Target, a DUF2188 domain-containing protein from Dolichocephalovirinae: MTLTYRTDYTPDDGKTIEVSDPMTREQAMRQAAYLSRTYGTAYAIASDGKRDTGQRVYQDGRFAYQDDKF

Starting binder, an 84-residue minibinder: VSEEERRRKMENVVKGFEKKIAKVLKRLFKEGDYSGMIQALKDFIEDSKRQKARSGNPLFQKMLQDLIDQLKKTLKIVEKARDQ

In silico complex, binder last:
């Protein structure tokens, strides 16, 4: 079982939007960094197919925080 | 990365959320839009819960829970203000 990755972002209204297209870890990271410039906060998220297992957070186009298991 | 630096980064993420939330609420309050404030707070609470659920760090989970508790208190205050 392998990890899959996605990007989520949170507009100013607080409603998080999921970008559900399949992507690599690096693609999710680049997309999260890019989207966070417009929307303030975005996440690259790792999943094992059953649950989200870790995240890498971007704020205002900058890396902010990463879980150990991302 | 030291434990102190890791803690500082987690604190900065939460501060960034607090700043964003405050900005949104300040704008809506100036507009007199209490219903908008209530909906925004509910949405931010839900977003914070999702973040907590996917975090693998107990300290970050606690920081996010503290933020959630704060937002819930603010929500009750705004609901009371709307009803007056």
């Amino acid at each position: 079982m392998t990890l899959t990755y996605r990007t989520d972002y949170t507009p100013d209204d607080g409603k998080t939007i999921e970008v559900s297209d399949p992507m690599t870890r690096e693609q999710a990271m680049r997309q999260a960094a890019y989207l966070s410039r417009t929307y303030g906060t975005a996440y690259a998220i790792a999943s094992d197919g059953k649950r989200d297992t870790g995240q890498r957070v971007y704020q205002d186009g900058r890396f902010a925080y990463q879980d150990d298991k991302f | 990365v030291s434990e102190e630096e890791r803690r500082r980064k987690m604190e900065n993420v939460v501060k960034g959320f607090e700043k964003k939330i405050a900005k949104v609420l300040k704008r809506l309050f100036k507009e007199g839009d209490y219903s908008g404030m209530i909906q925004a707070l509910k949405d931010f609470i839900e977003d914070s819960k999702r973040q907590k659920a996917r975090s693998g760090n107990p300290l970050f989970q606690k920081m996010l829970q503290d933020l959630i508790d704060q937002l819930k208190k603010t929500l009750k205050i705004v609901e009371k203000a709307r009803d007056q």

The target site spans strands carrying Tyr43, Val57 and Tyr65, a helix carrying Tyr39, and acidic loops at Thr10–Thr16 and Asp67–Lys69. All structures and effects here come from computation, not from experiment. Each mutant carries a swap in the binder and is compared with the reference, the best design so far.

## Mutant 1

Q: Is it true that Gly56→Arg would leave predicted binding unaffected?

A: Yes, essentially unaffected. Neither the start nor this loop mutant can be placed reliably on the target, so contacts offer no explanation.

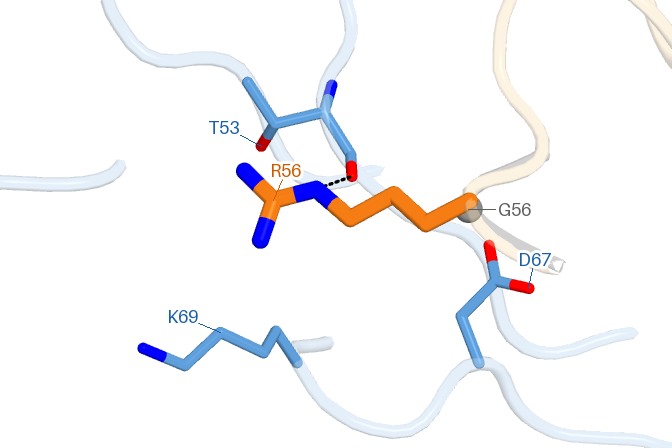
Gly56→Arg, with the old residue in gray, the new in orange, and target Thr53, Asp67 and Lys69 in blue. Each close-up shows one of several predicted models, with close polar atoms joined by dashes; the discussion ignores those that don't recur across predictions.

## Mutant 2

Q: Evaluate Lys20→Glu: better binder, worse binder, or equivalent?

A: Worse binder, by prediction. The swap reverses a charge on helix 1, but the docking is still too uncertain to show why that matters.

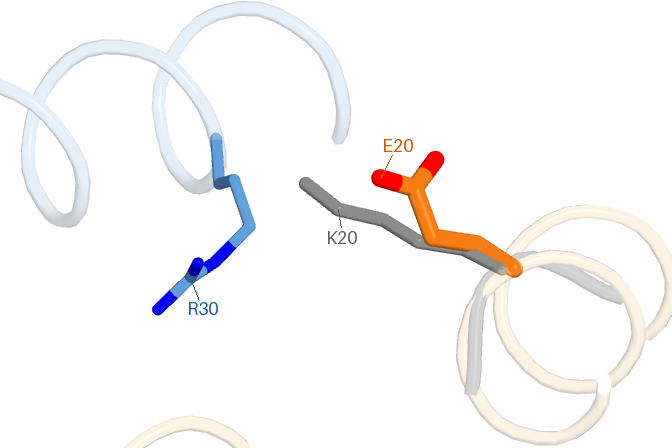
Lys20→Glu with target Arg30, the old binder laid onto the new pose.

## Mutant 3

Q: Does the Met10→Ile mutant lose affinity for the target?

A: No, predicted affinity is preserved. A flexible hydrophobic side chain on helix 1 becomes a branched one, again without a dependable binding geometry to interpret.

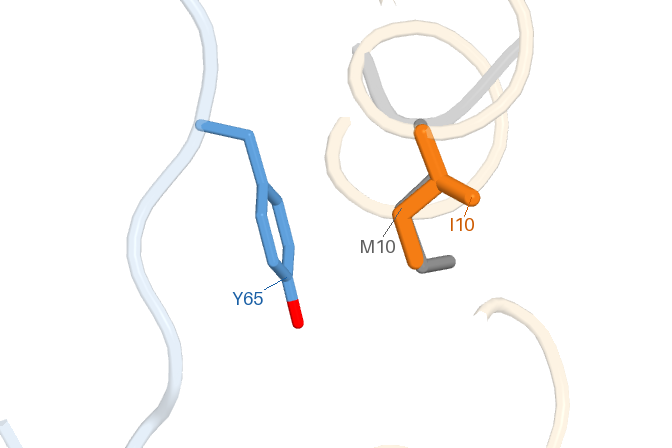
Met10→Ile with target Tyr65.

## Mutant 4

Q: Would Asp43→Asn bind the target any differently from the reference?

A: Yes, far more strongly in the model. The binder now docks in a credible position, with Asn43 on helix 2 hydrogen bonding to the backbone of target Asp13 and resting against Gly14 and Lys15. A neutral amide that can donate a hydrogen bond probably suits this acidic loop better than a carboxylate does. This mutant becomes the reference.

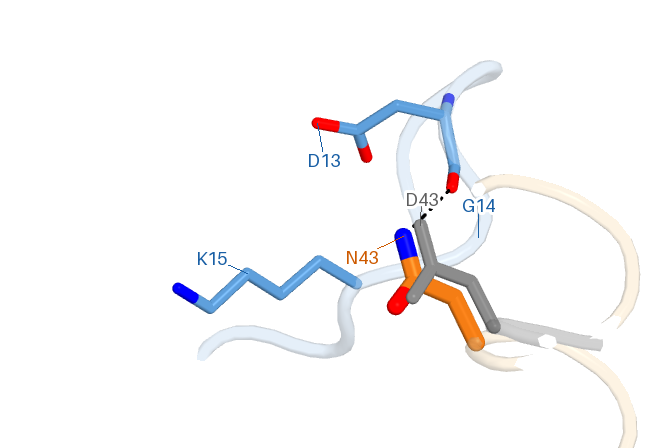
Asp43→Asn with target Asp13, Gly14 and Lys15.

## Mutant 5

Q: Does Phe44→Tyr weaken or strengthen the association?

A: It is predicted to do neither. Either ring, projecting from helix 2, lies against target Gly14. The added hydroxyl bonds to the backbone of target Asp12, perhaps only repaying the cost of taking it out of water.

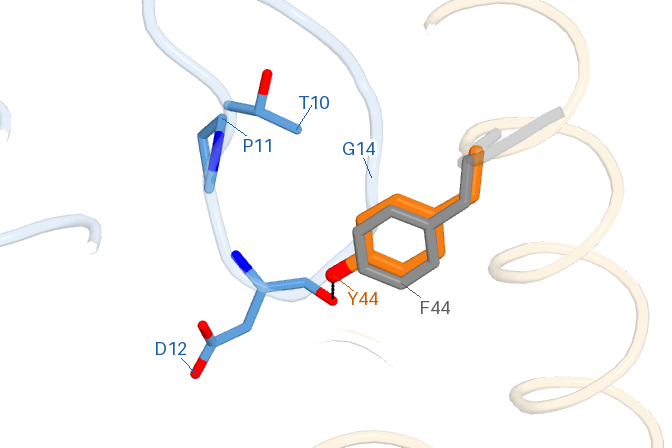
Phe44→Tyr with target Thr10, Pro11, Asp12 and Gly14.

## Mutant 6

Q: Could you tell me whether Ser55→Ile improves affinity?

A: No, computed affinity drops. The loop serine grazes target Asp67, and isoleucine only brushes Asp67 and Gln55. Elsewhere, binder Val13 and Arg27 gain contacts with target Gln59 and Asp12 respectively, while binder Asp47 loses its hydrogen bond to target Tyr43. A bulky hydrophobic group may fit this polar spot poorly.

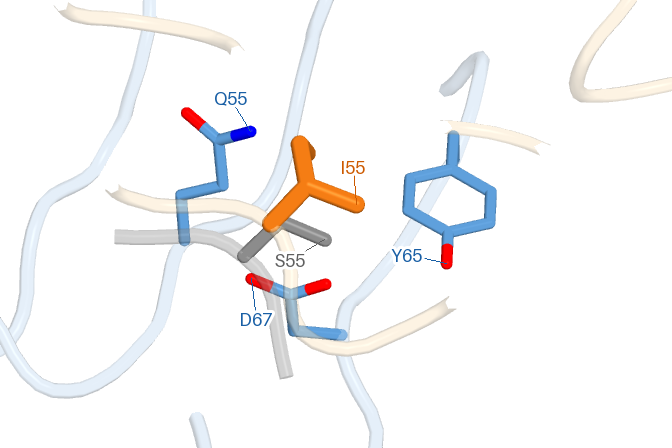
Ser55→Ile with target Gln55, Tyr65 and Asp67.

## Mutant 7

Q: Is it true that Phe44→His would leave binding unaffected?

A: No, binding is expected to drop. Histidine keeps the packing against target Gly14 and adds hydrogen bonds to the backbone of Asp12 and Gly14, while binder Arg50 and Arg54 shift their salt bridges. Since tyrosine is tolerated, the smaller, more polar ring is the likely problem.

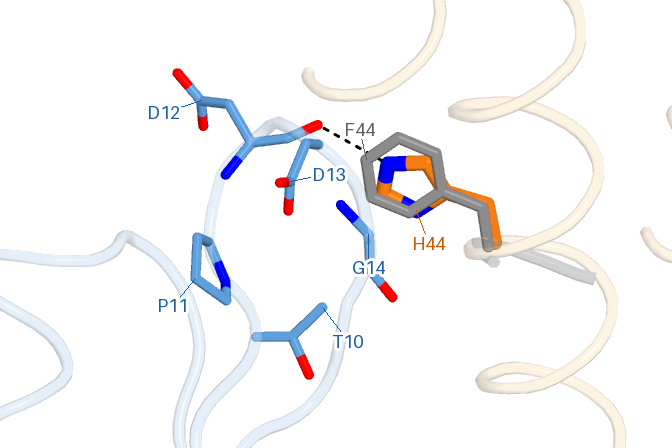
Phe44→His with the target loop from Thr10 to Gly14.

## Mutant 8

Q: Evaluate Arg50→Lys: better, worse, or equivalent?

A: Equivalent, by prediction. Arg50 on helix 2 forms salt bridges with target Asp8 and Glu18 but sits near the positive target Arg6. Lysine makes no lasting contact, so lost attraction and relieved repulsion may roughly cancel.

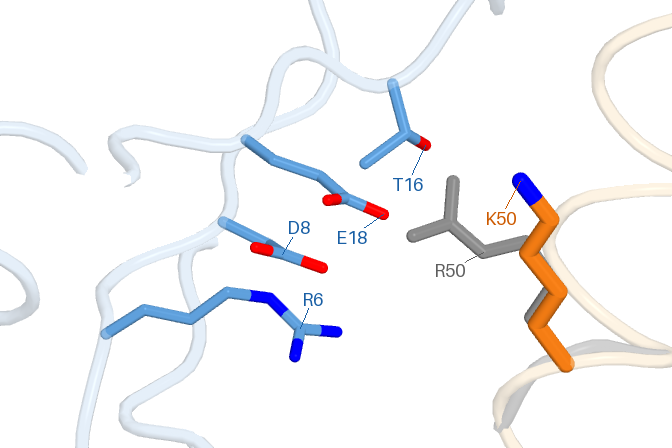
Arg50→Lys with target Arg6, Asp8, Thr16 and Glu18.

## Mutant 9

Q: Does the Lys20→Tyr mutant lose affinity?

A: Yes, modelled affinity is lost. Lysine hydrogen bonds to the backbone of target Thr10 and Tyr39. Tyrosine bonds to the backbone of Thr10 and Asp12 and leans on Pro11 and Tyr39. Binder Arg27 also gains a salt bridge to target Asp12, and binder Asp47 loses its bond to target Tyr43. The new packing apparently cannot replace a flexible, positive amine beside an acidic loop.

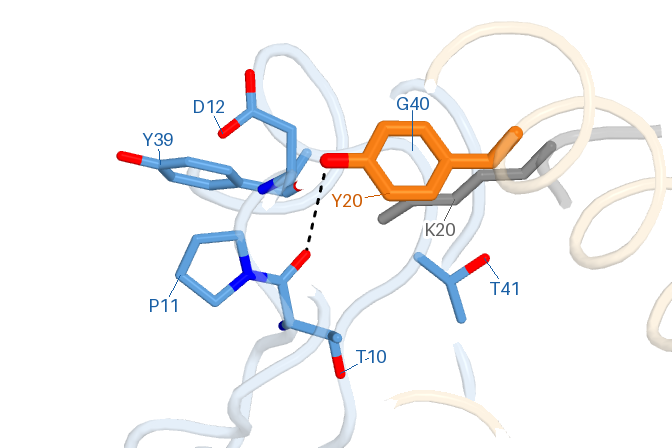
Lys20→Tyr with target Thr10, Pro11, Asp12 and Tyr39.

## Mutant 10

Q: Would Phe44→Val bind any differently from the reference?

A: Yes, more weakly in the model. Valine hardly reaches target Gly14. Binder Arg50 loses its salt bridges, although binder Ser55 and Gly56 gain hydrogen bonds to target Asp67. Together, the swaps at position 44 suggest a need for a large, mostly nonpolar ring.

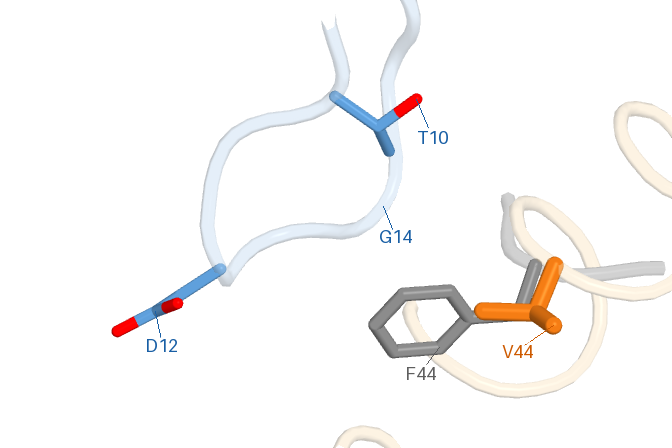
Phe44→Val with target Thr10, Asp12 and Gly14.

## Mutant 11

Q: Does Gly56→Asp weaken or strengthen the association?

A: It strengthens the predicted association. Glycine only skims target Asp67. Aspartate packs along target Asp67–Lys69, bonding to Asp67 through its own backbone and also to the backbone of Asp68 and Lys69. Binder Ser55 gains a hydrogen bond to Asp67 too. This network seems to outweigh the repulsion from Asp67 and Asp68, and the swap joins the reference.

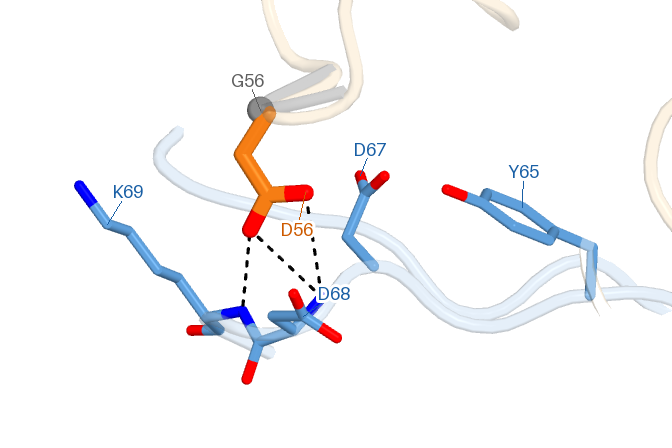
Gly56→Asp with target Tyr65, Asp67, Asp68 and Lys69.

## Mutant 12

Q: Could you tell me whether Arg54→Glu improves affinity?

A: No, predicted affinity drops sharply. Arg54, at the end of helix 2, lies against target Ile45, Asp52 and Gln55, hydrogen bonds to Gln55, and pairs backbone to backbone with Gly54. Glutamate might seem a better neighbor for target Arg6, yet the binder no longer docks reliably. Arginine's length and hydrogen bond donors probably make it an anchor.

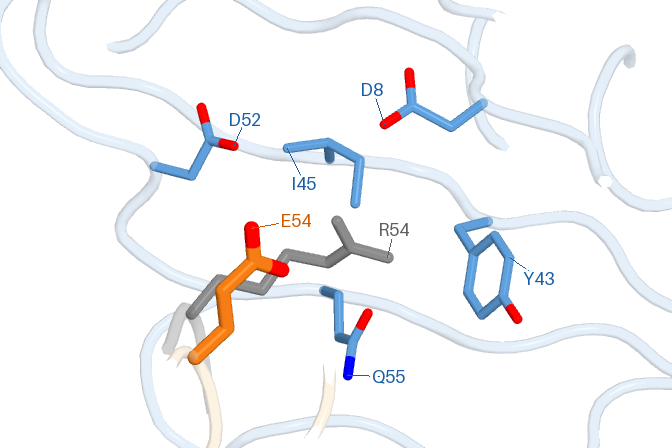
Arg54→Glu with target Asp8, Tyr43, Ile45, Asp52 and Gln55.

## Mutant 13

Q: With binder Asp56 in place, is it true that Arg50→Lys would leave binding unaffected?

A: Yes, computed binding is essentially unaffected. Here arginine merely brushes target Thr16 and lysine has no stable partner, so there seems little to lose. Binder Asp47 gives up a hydrogen bond to target Thr10 at no evident cost.

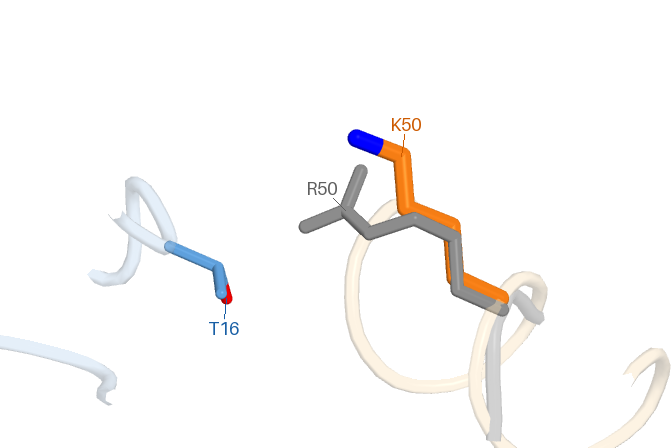
Arg50→Lys with target Thr16.

## Mutant 14

Q: Evaluate Lys9→Gln: better, worse, or equivalent?

A: A better binder, by prediction. Lysine on helix 1 makes only glancing contact with target Phe63 and Ala64, whereas glutamine settles against Tyr65. A neutral amide may sit more comfortably on this aromatic patch. The swap is carried forward.

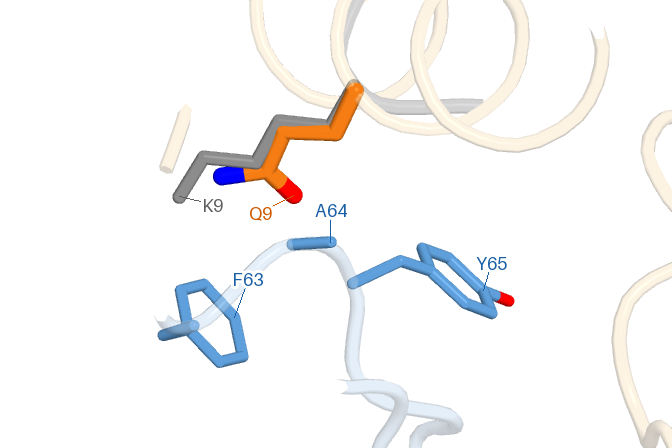
Lys9→Gln with target Phe63, Ala64 and Tyr65.

## Mutant 15

Q: Does the Asp47→Ala mutant lose affinity?

A: No, it gains predicted affinity. Aspartate on helix 2 hydrogen bonds to target Thr16 and Tyr43, while alanine just grazes Thr10, Gly14 and Thr16. The gains appear elsewhere: binder Phe17 meets target Thr10, the backbone of binder Gln51 bonds to target Gln55, and binder Arg54 rests on target Tyr43, though binder Arg6 stops packing against target Tyr65. Removing a carboxylate that is costly to bury may let the helices seat better. This becomes the reference.

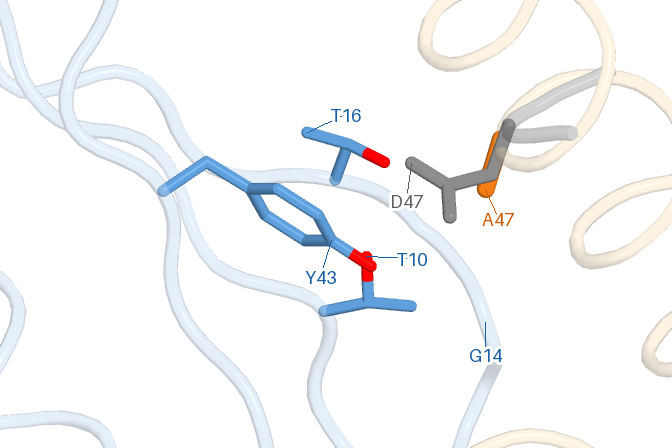
Asp47→Ala with target Thr10, Gly14, Thr16 and Tyr43.

## Mutant 16

Q: Would Val13→Glu bind any differently from the reference?

A: Yes, far more weakly in the model. Valine on helix 1 nestles against target Val57 and Ala64. Glutamate keeps the Val57 contact and a backbone hydrogen bond to target Gln59, but trades Ala64 for Tyr65. Binder Arg6 loses its hydrogen bond to Tyr65, and binder Phe17 leaves target Thr10. Burying a charge on a hydrophobic patch is the likely cost.

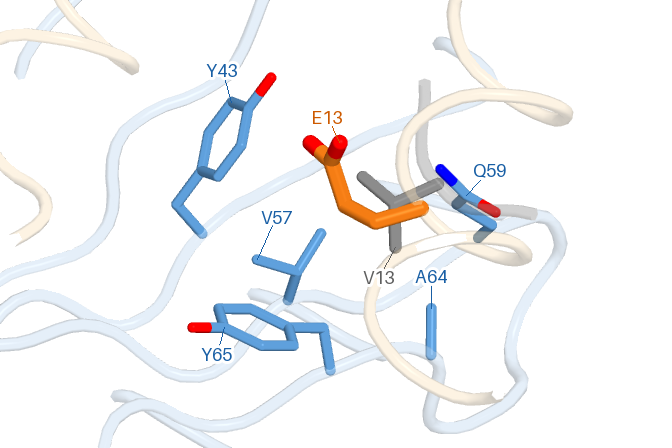
Val13→Glu with target Tyr43, Val57, Gln59, Ala64 and Tyr65.

## Mutant 17

Q: Does Asn43→Asp weaken or strengthen the association?

A: It greatly weakens the predicted association. Packing against target Gly14 and Lys15 survives, but the hydrogen bond to the Asp13 backbone disappears. The side chains are nearly identical in shape, which points to the lost donor and the added negative charge.

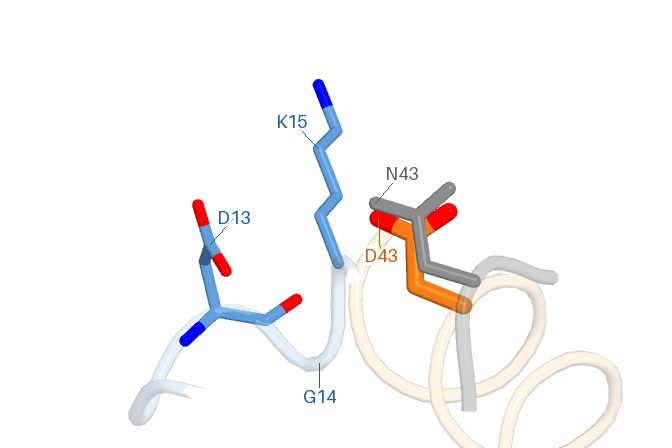
Asn43→Asp with target Asp13, Gly14 and Lys15.

## Mutant 18

Q: Could you tell me whether Lys15→Glu improves affinity?

A: No, computed affinity is steady. Neither residue at this helix 1 position keeps contact with the target, which probably explains why the charge reversal is tolerated. The reference is unchanged.

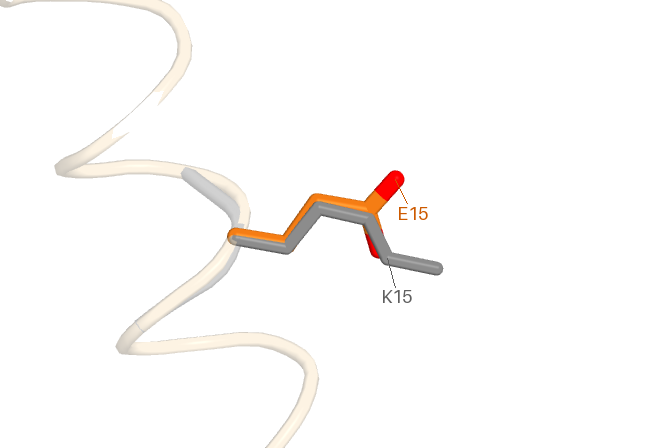
Lys15→Glu on the binder, with no target residue close enough to draw.

## What the target wants

The best design is mutant 15, Lys9→Gln + Asp43→Asn + Asp47→Ala + Gly56→Asp. It docks with confidence and is predicted to bind far better than the start.

Its sequence: VSEEERRRQMENVVKGFEKKIAKVLKRLFKEGDYSGMIQALKNFIEASKRQKARSDNPLFQKMLQDLIDQLKKTLKIVEKARDQ

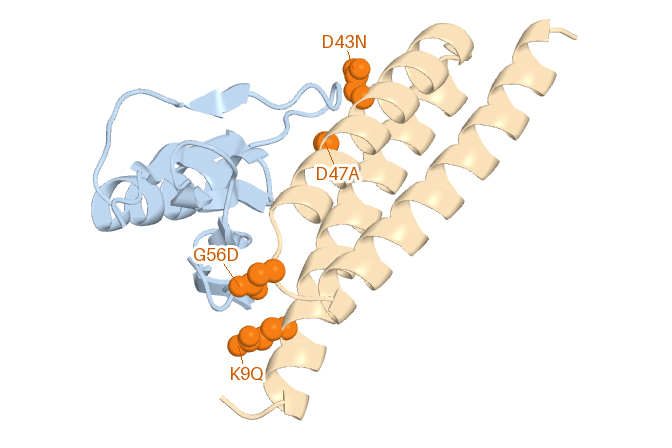
The whole final complex, with the target in pale blue, the binder in pale orange, and side chains that differ from the start as orange spheres.

On binder helix 1, the predictions favor a compact hydrophobic Val13 against target Val57 and Ala64, a neutral Gln9 beside target Tyr65, and Lys20 reaching the target backbone. On helix 2, they favor the amide of Asn43, phenylalanine or tyrosine at 44, and a small, uncharged Ala47, all facing the target's Thr10–Thr16 loop, with binder Arg54 anchored on the neighboring strands. In the binder loop that follows, they favor Ser55 and Asp56, short polar residues that hydrogen bond to target Asp67–Lys69.

Binder positions 15 and 50 tolerate the swaps tried. The predictions argue against acidic side chains at 13, 20, 43, 47 and 54, an aromatic ring at 20, a smaller residue at 44, and a bulky hydrophobic one at 55.